The binder covers a helix and adjoining loop on a RelE/ParE family toxin from a type II toxin-antitoxin system of Limosilactobacillus ingluviei. The surface mixes tyrosine, leucine and proline with charged and polar side chains, and the binder is an 83-residue helical minibinder.

Target sequence: MEVNYYHDQHGKSEIGEFIDRLAHSSQKQDVAVLKKLAYQIELLKGLGTNLGMPQAKFLKGYRHKLWELRPLPERVFYTTWDGKAFLLVSHYTKKQNKTDPRQIERALNLIDDWERRHRNG

Starting binder: DRLREAYRRLIKELGEEGPDLADLMESLFDRASGMPPEEASAFARQVSRFFTRLASRFFPNNEKAREAIEDFASELESPMRRQ

Folding the sequences together gives this model.
Amino acid sequence: MEVNYYHDQHGKSEIGEFIDRLAHSSQKQDVAVLKKLAYQIELLKGLGTNLGMPQAKFLKGYRHKLWELRPLPERVFYTTWDGKAFLLVSHYTKKQNKTDPRQIERALNLIDDWERRHRNG
Amino acid sequence: DRLREAYRRLIKELGEEGPDLADLMESLFDRASGMPPEEASAFARQVSRFFTRLASRFFPNNEKAREAIEDFASELESPMRRQ
């Protein structure tokens, strides 16, 4: 399956900028995060919704199907789009044991925006 | 014994990345242990194709690293090495 990045109406992508920052960092922890994320994106392409813990987690109970990739300590939220692709929408650094509800709502709002702009495309 | 030798080669050729990649490989093949044989075989082939692509993409100029990745994945795929 394909993996695409959310971008706003101006073409700006939080995920694209995140990857770019990691790629230009010389810090070992950033290099490790980039490699973990790259591996997990390839797994997502190859395994689809069969990808599970510890690399990915389904977050049930929301208005969109929502998963998180786990290139620890980072989280990358993603959903399915158009039945044939995945959409990576946002990321955050998890500082606590539980997923921050504000970050989930932010991801859901980005998915709302994406669907509005691509619904009748 | 063959798995231990493959692990040592993986660490030798990949260094600090070796243990993390070994853990990833192990977690994927361990998933097959809970599947019916035909499903496990198809999943294992899919995982093996993934690691071949991974090696080519991230270690394109390092034939020894690619061989170490492929060898370790092969040893994990064998039922005789899974307990």
């Amino acid at each position: 399956m394909e993996v695409n990045y959310y971008h706003d109406q101006h073409g700006k992508s939080e995920i694209g900028e995140f990857i770019d920052r990691l790629a230009h960092s010389s810090q070992k922890q950033d290099v490790a995060v980039l490699k973990k994320l790259a591996y997990q994106i390839e797994l997502l392409k190859g395994l689809g919704t069969n990808l599970g813990m510890p690399q990915a987690k389904f977050l049930k109970g929301y208005r969109h199907k929502l998963w998180e990739l786990r290139p620890l300590p980072e989280r990358v939220f993603y959903t399915t789009w158009d039945g044939k692709a995945f959409l990576l929408v946002s990321h955050y650094t998890k500082k606590q044991n539980k997923t921050d509800p504000r970050q989930i709502e932010r991801a859901l709002n980005l998915i709302d925006d994406w669907e509005r702009r691509h619904r009748n495309g | 014994d063959r798995l231990r030798e493959a692990y040592r080669r993986l660490i030798k050729e990949l260094g600090e990345e070796g243990p993390d990649l070994a853990d990833l490989m192990e977690s994927l093949f361990d998933r097959a242990s809970g599947m019916p044989p035909e499903e496990a075989s198809a999943f294992a082939r899919q995982v093996s194709r993934f690691f071949t692509r991974l090696a080519s993409r991230f270690f394109p100029n390092n034939e020894k690293a690619r061989e170490a990745i492929e060898d370790f994945a092969s040893e994990l795929e064998s039922p005789m090495r899974r307990q």

At the outset, binder helix 2 sets L21 against target Y39, L24 against target L43 and Q55, and L28 against target L47. From binder helix 3, F50 meets target L43, L54 and F58 lie against target Y39, and R57 forms a salt bridge with target E42.

All structures and binding changes here are computed, with none measured in the lab. Every swap is in the binder, and each mutant is built on and compared with the current lead, the best design so far.

What does S27F do in helix 2?

Prediction: The mutant ranks worse. Binder S27 has no consistent contact with the target, and with phenylalanine the binder cannot be placed reliably. The large ring may crowd the nearby target loop. Serine stays.

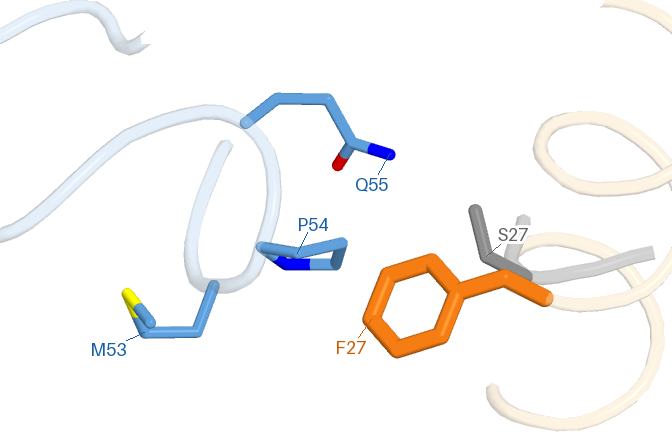
S27F, overlaid on the earlier pose near target M53, P54 and Q55, with the old side chain gray, the new one orange and target residues blue. These views use one predicted model apiece and draw its polar contacts as dashes; the description keeps to bonds found in a majority of the models.

How does R31F fare, further along that helix?

Prediction: It underperforms in silico. Binder R31 only grazes target N50, and the mutant has no dependable pose. A rigid ring that cannot donate a hydrogen bond seems a poor partner for asparagine.

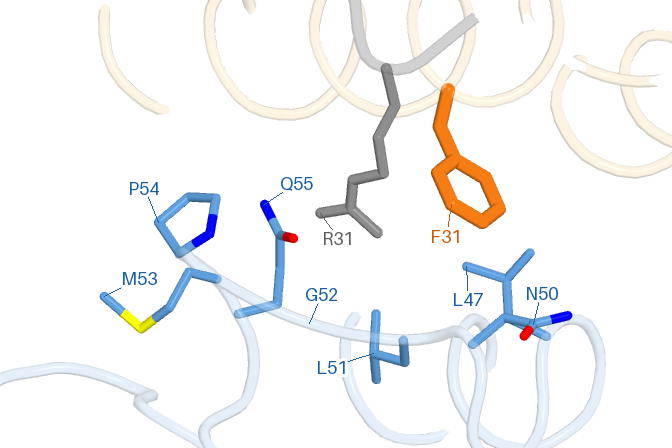
R31F beside target L47 and the loop from N50 to Q55.

What comes of Q46N, in helix 3?

Prediction: Predicted affinity is higher, and this mutant becomes the current lead. The swap shortens an amide side chain by one carbon. Neither version touches the target consistently, so contacts do not explain the gain.

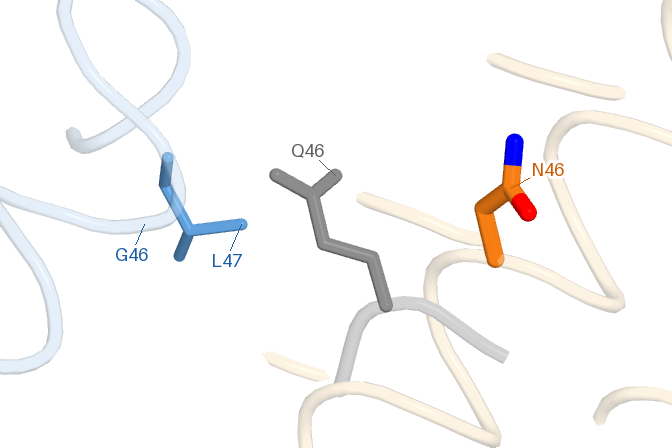
Q46N near target G46 and L47.

What happens with L24I, in helix 2?

Prediction: This mutant ranks far worse. Binder L24 nestles among target L43, L47, L51 and Q55, whereas isoleucine leaves the pose uncertain. The two are equally hydrophobic, but isoleucine branches next to the backbone, which may suit both the helix and this cluster less well.

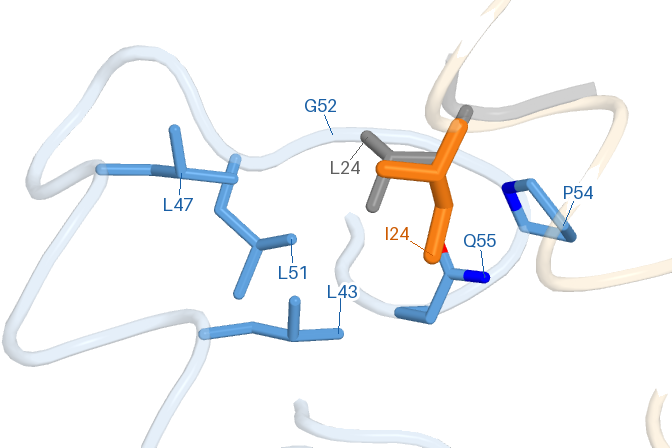
L24I, overlaid on the earlier pose among target L43, L47, L51 and Q55.

And E17N, near the start of helix 2?

Prediction: Predicted affinity is much lower. Binder E17 merely brushes target K36 and Y39, yet no reliable pose emerges with asparagine. Glutamate's reach and negative charge may matter near the target's lysines, though such light contact leaves the reason open.

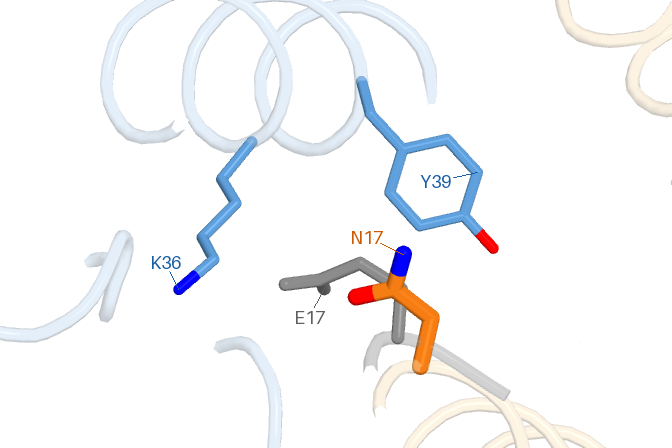
E17N near target K36 and Y39.

What is the effect of F50W, in helix 3?

Prediction: The mutant underperforms by a wide margin in silico. Binder F50 rests on target L43, G46 and L47, and with tryptophan the placement becomes doubtful. Glycine lets the two helices approach closely, so a double ring may be too bulky here.

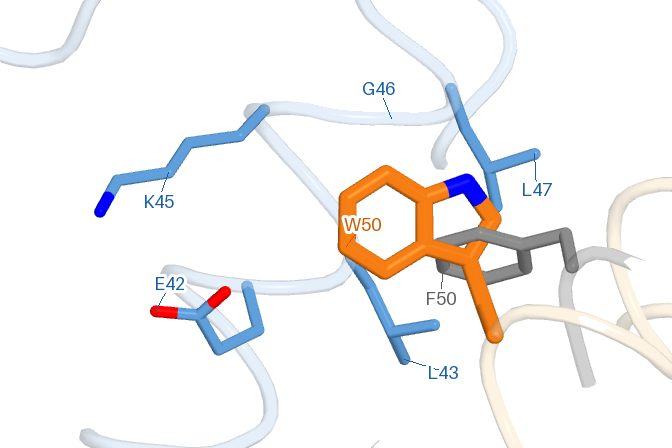
F50W facing target L43, G46 and L47.

Where does D23I, in helix 2, leave the design?

Prediction: It ranks far better and takes over as the current lead. Old and new side chains both lie against target P54. The partner is unchanged, so the likely gain is chemical: proline's nonpolar ring offers a carboxylate nothing to pair with, but suits a hydrocarbon side chain.

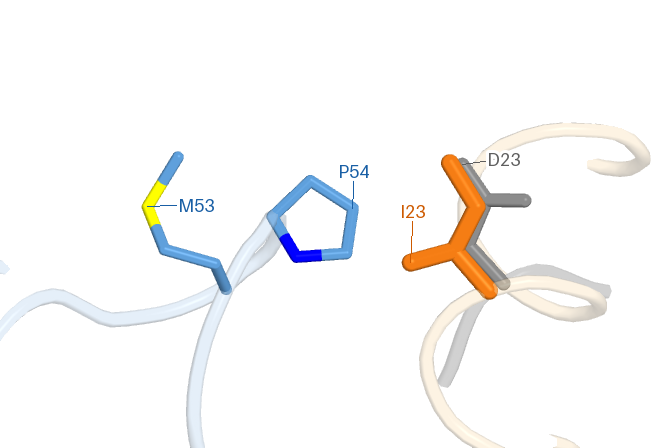
D23I beside target M53 and P54.

How does R31K compare, at the far end of helix 2?

Prediction: It outperforms the current lead in silico and replaces it. By now binder R31 both presses against target N50 and hydrogen-bonds to it, while lysine keeps only the bond. A slimmer, flexible donor may fit this edge more easily.

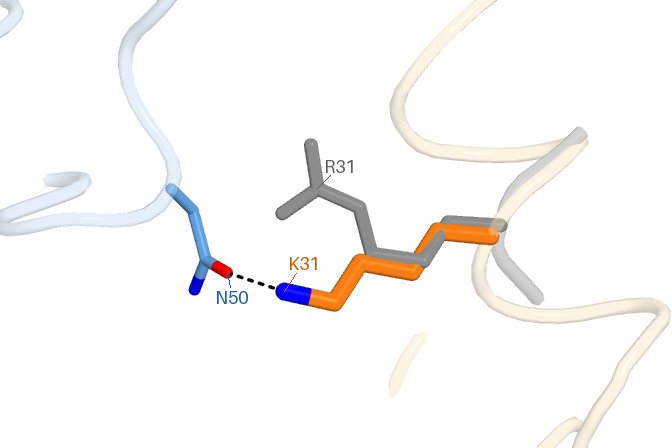
R31K next to target N50.

What about E17D+I23Y, both in helix 2?

Prediction: The pair ranks far worse. Binder D17 skims target K36 and Y39 just as glutamate does, and binder Y23 reaches target M53 as well as P54. Touching more of the target is therefore no guarantee of improvement. The shorter acid, the larger ring or both could be responsible.

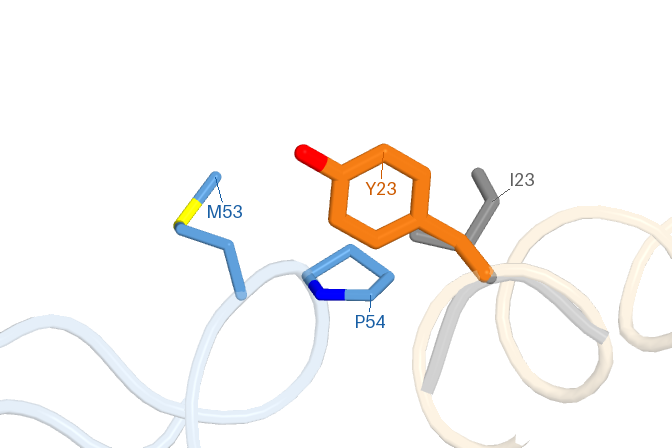
I23Y beside target M53 and P54.

What does F58Y bring to helix 3?

Prediction: Predicted affinity is lower. Binder F58 sits against target A38, Y39 and E42. Tyrosine loses A38, and neighboring binder R57 stops packing against target E42. The added hydroxyl may nudge the ring out of a snug position, so phenylalanine stays.

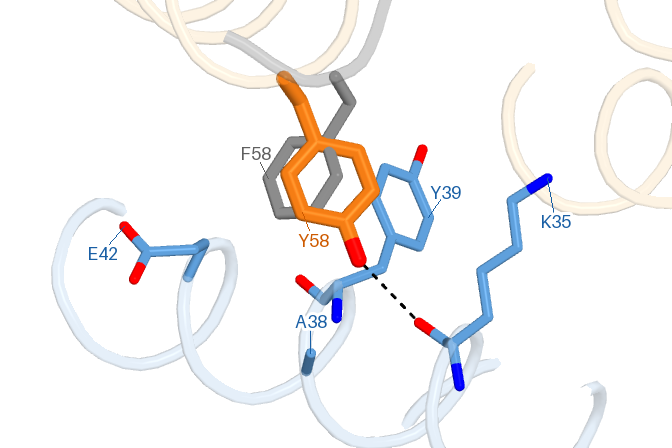
F58Y among target K35, A38, Y39 and E42.

How does the design respond to K31H, in helix 2?

Prediction: It ranks far worse. Binder K31 hydrogen-bonds to target N50, but the histidine mutant has no trustworthy pose. With the phenylalanine result, this suggests that the position prefers a long, flexible, positive side chain to a ring.

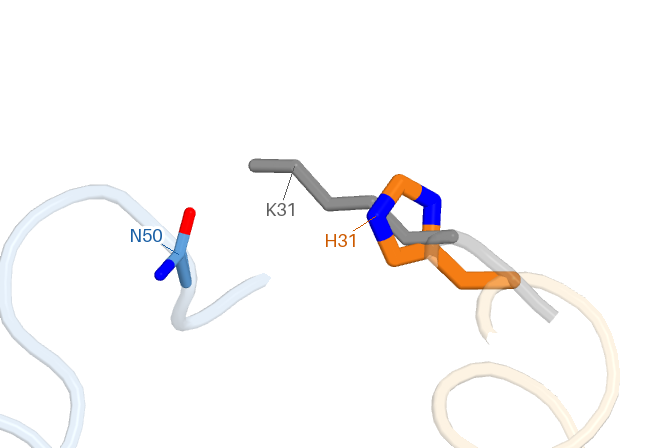
K31H next to target N50.

What follows from D1S+F50V, at the N-terminus and in helix 3?

Prediction: Predicted affinity is higher, and both swaps enter the current lead. Binder position 1 makes no lasting target contact either way. Binder V50 keeps target G46 and L47 but releases L43, as does binder L24. Meanwhile binder E17 settles against target K36 and Y39, hydrogen-bonding to the tyrosine. A smaller side chain at 50 may let the helices seat differently, which fits the tryptophan result, but neither swap is tested alone.

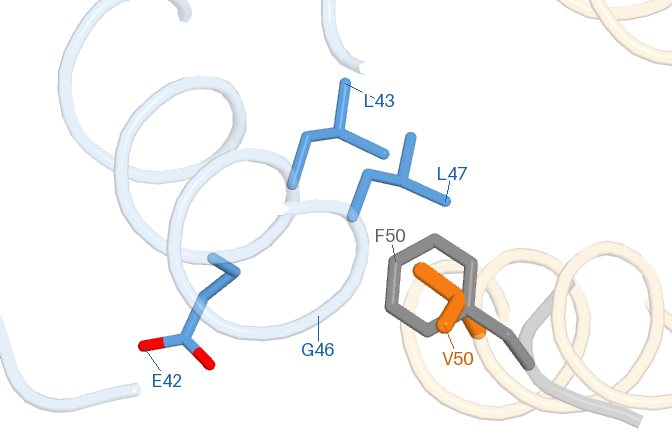
F50V facing target E42, L43, G46 and L47.

What does D20L do in helix 2?

Prediction: In silico, the mutant underperforms heavily. Binder D20 lies against target P54 and makes a backbone hydrogen bond to target Q55. With leucine the pose shifts, and the new side chain meets target K36 and Y39. Binder E17 trades its packing on those residues for a salt bridge with target K35, and binder I23 leaves target P54. Aspartate apparently helps keep helix 2 aligned with the target loop.

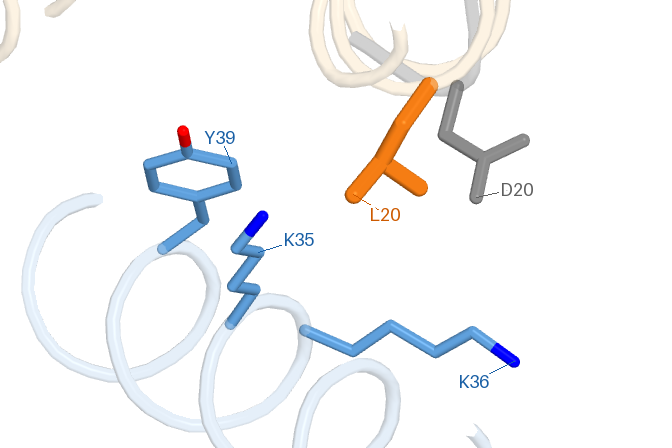
D20L near target K35, K36 and Y39, with the old binder overlaid on the new pose.

How does L28H+N46S fare, with a swap in each interface helix?

Prediction: Predicted affinity is far lower. Binder L28 leans on target L47 and N50, and binder N46 just brushes target G46. The mutant cannot be placed with confidence. Putting polar histidine against a leucine is a plausible cost, although serine may contribute.

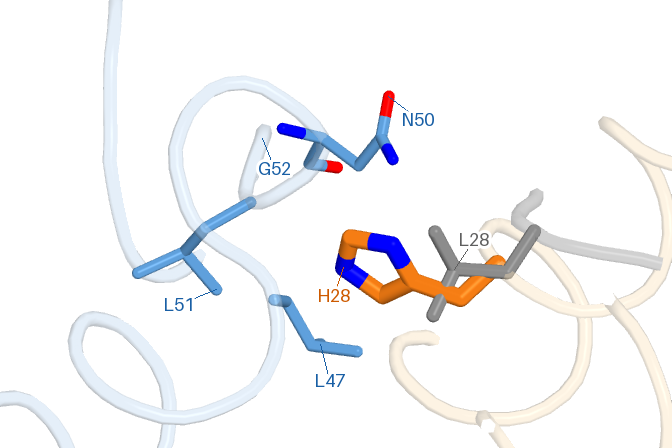
L28H near target L47, N50, L51 and G52.

And V47I+L54F, both in helix 3?

Prediction: This mutant ranks better and becomes the current lead. Binder position 47 only grazes target L47 before and after. Binder F54 keeps leucine's contacts with target Y39 and L43 and adds E42, while binder E17 loses its hydrogen bond to target Y39. The broader ring may cover the target helix more fully, but the gain belongs to the pair.

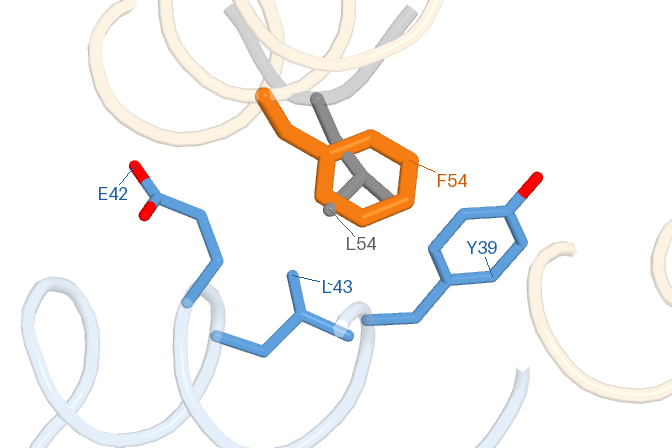
L54F facing target Y39, E42 and L43.

What comes of D20E+F54Y, in helices 2 and 3?

Prediction: The combination ranks far worse. Binder E20 still meets target P54 but lacks the backbone hydrogen bond to target Q55. Binder Y54 keeps target Y39 and L43 but loses E42. Each seemingly conservative swap gives up a contact, and their effects cannot be separated.

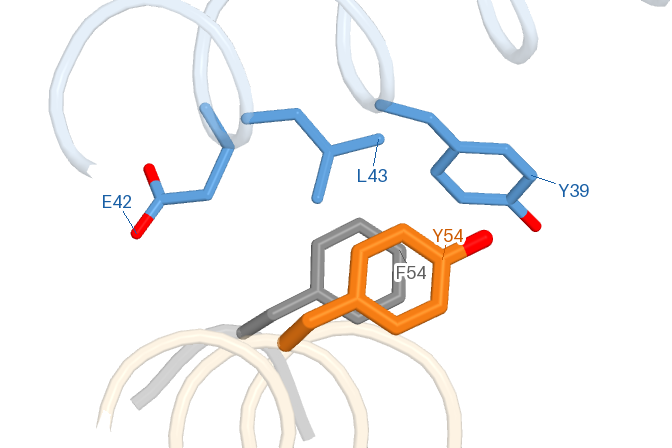
F54Y facing target Y39, E42 and L43.

What does L24I do in helix 2 of the current lead?

Prediction: It underperforms in silico. Binder L24 now touches target L51 and Q55, and isoleucine retains only Q55. Binder E17 gains a salt bridge to target K35 and a hydrogen bond to target Y39, and binder K31 bonds to the backbone of target N50. However, binder E17 no longer packs against target K36 and Y39, and binder D20 leaves target P54. The new polar links apparently do not repay the lost packing.

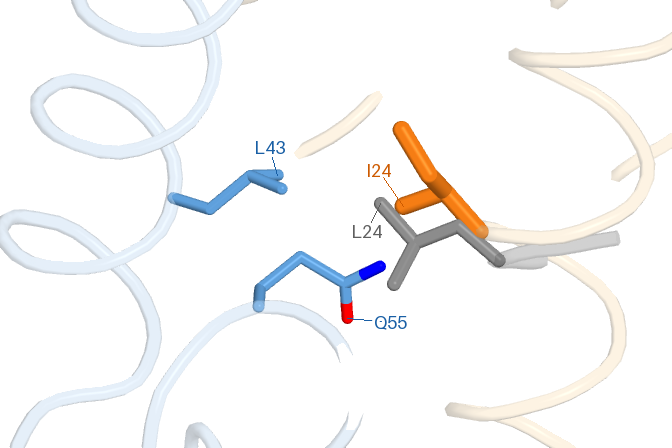
L24I near target L43 and Q55, with the old binder overlaid on the new pose.

What happens with L28K+F59V, in helix 2 and the loop after helix 3?

Prediction: Predicted affinity is much lower. Binder K28 exchanges leucine's packing against target L47 and N50 for a hydrogen bond to the N50 backbone, and binder V59 loses a faint contact with target Y39. Binder F51 reaches target L47, but binder K31 and F43 both let go of target N50, and binder V50 leaves target G46. As with histidine, a polar residue at 28 is a suspect, though again it comes with a second swap.

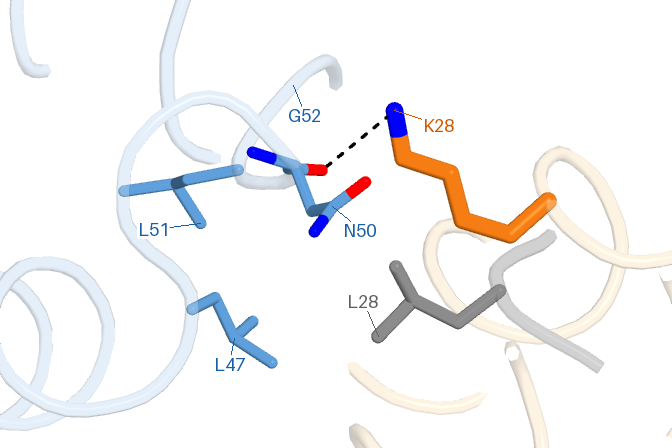
L28K near target L47, N50, L51 and G52.

The best design overall carries D1S+D23I+R31K+Q46N+V47I+F50V+L54F. It ranks far better than the start, and its interface is predicted with confidence.

Final binder: SRLREAYRRLIKELGEEGPDLAILMESLFDKASGMPPEEASAFARNISRVFTRFASRFFPNNEKAREAIEDFASELESPMRRQ

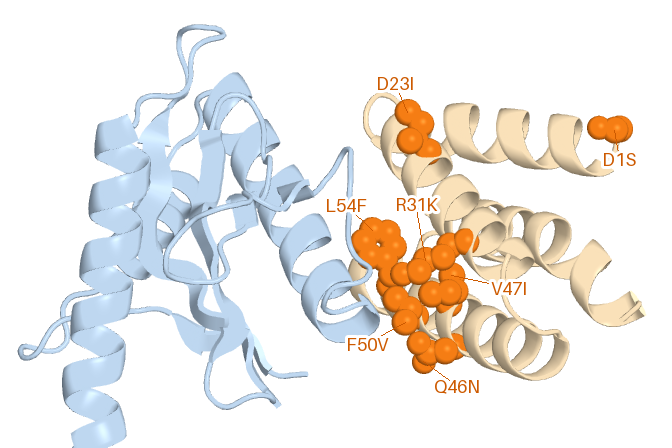
The final complex, with the target pale blue, the binder pale orange and side chains that differ from the start as orange spheres.

So what does this target want? Along its helix, the predictions favor well-fitted nonpolar side chains. Binder F54 and F58 cover target Y39 and E42, binder F51 meets target L43, and compact binder V50 faces target G46 and L47, although V50 and F54 each arrive with another swap. Charged residues flank this patch, with binder E17 against target K36 and Y39 and binder R57 paired with target E42.

Along the target loop, the predictions favor isoleucine at binder position 23 against target P54, the source of a large computed gain on its own. They also favor aspartate at binder 20 by target P54 and Q55, leucine at 24 against target L51 and Q55, leucine at 28 against target L47 and N50, and lysine at 31 bonding to target N50, which binder F43 also touches.

They disfavor rings at binder positions 27 and 31, tryptophan at 50, isoleucine at 24, asparagine at 17, leucine at 20 and tyrosine at 58. On the weaker evidence of paired swaps, they also discourage polar residues at 28 and tyrosine at 23 or 54. Across this surface, the predictions favor side chains that fit closely and preserve their neighbors' packing over those that simply add bulk or a hydrogen bond.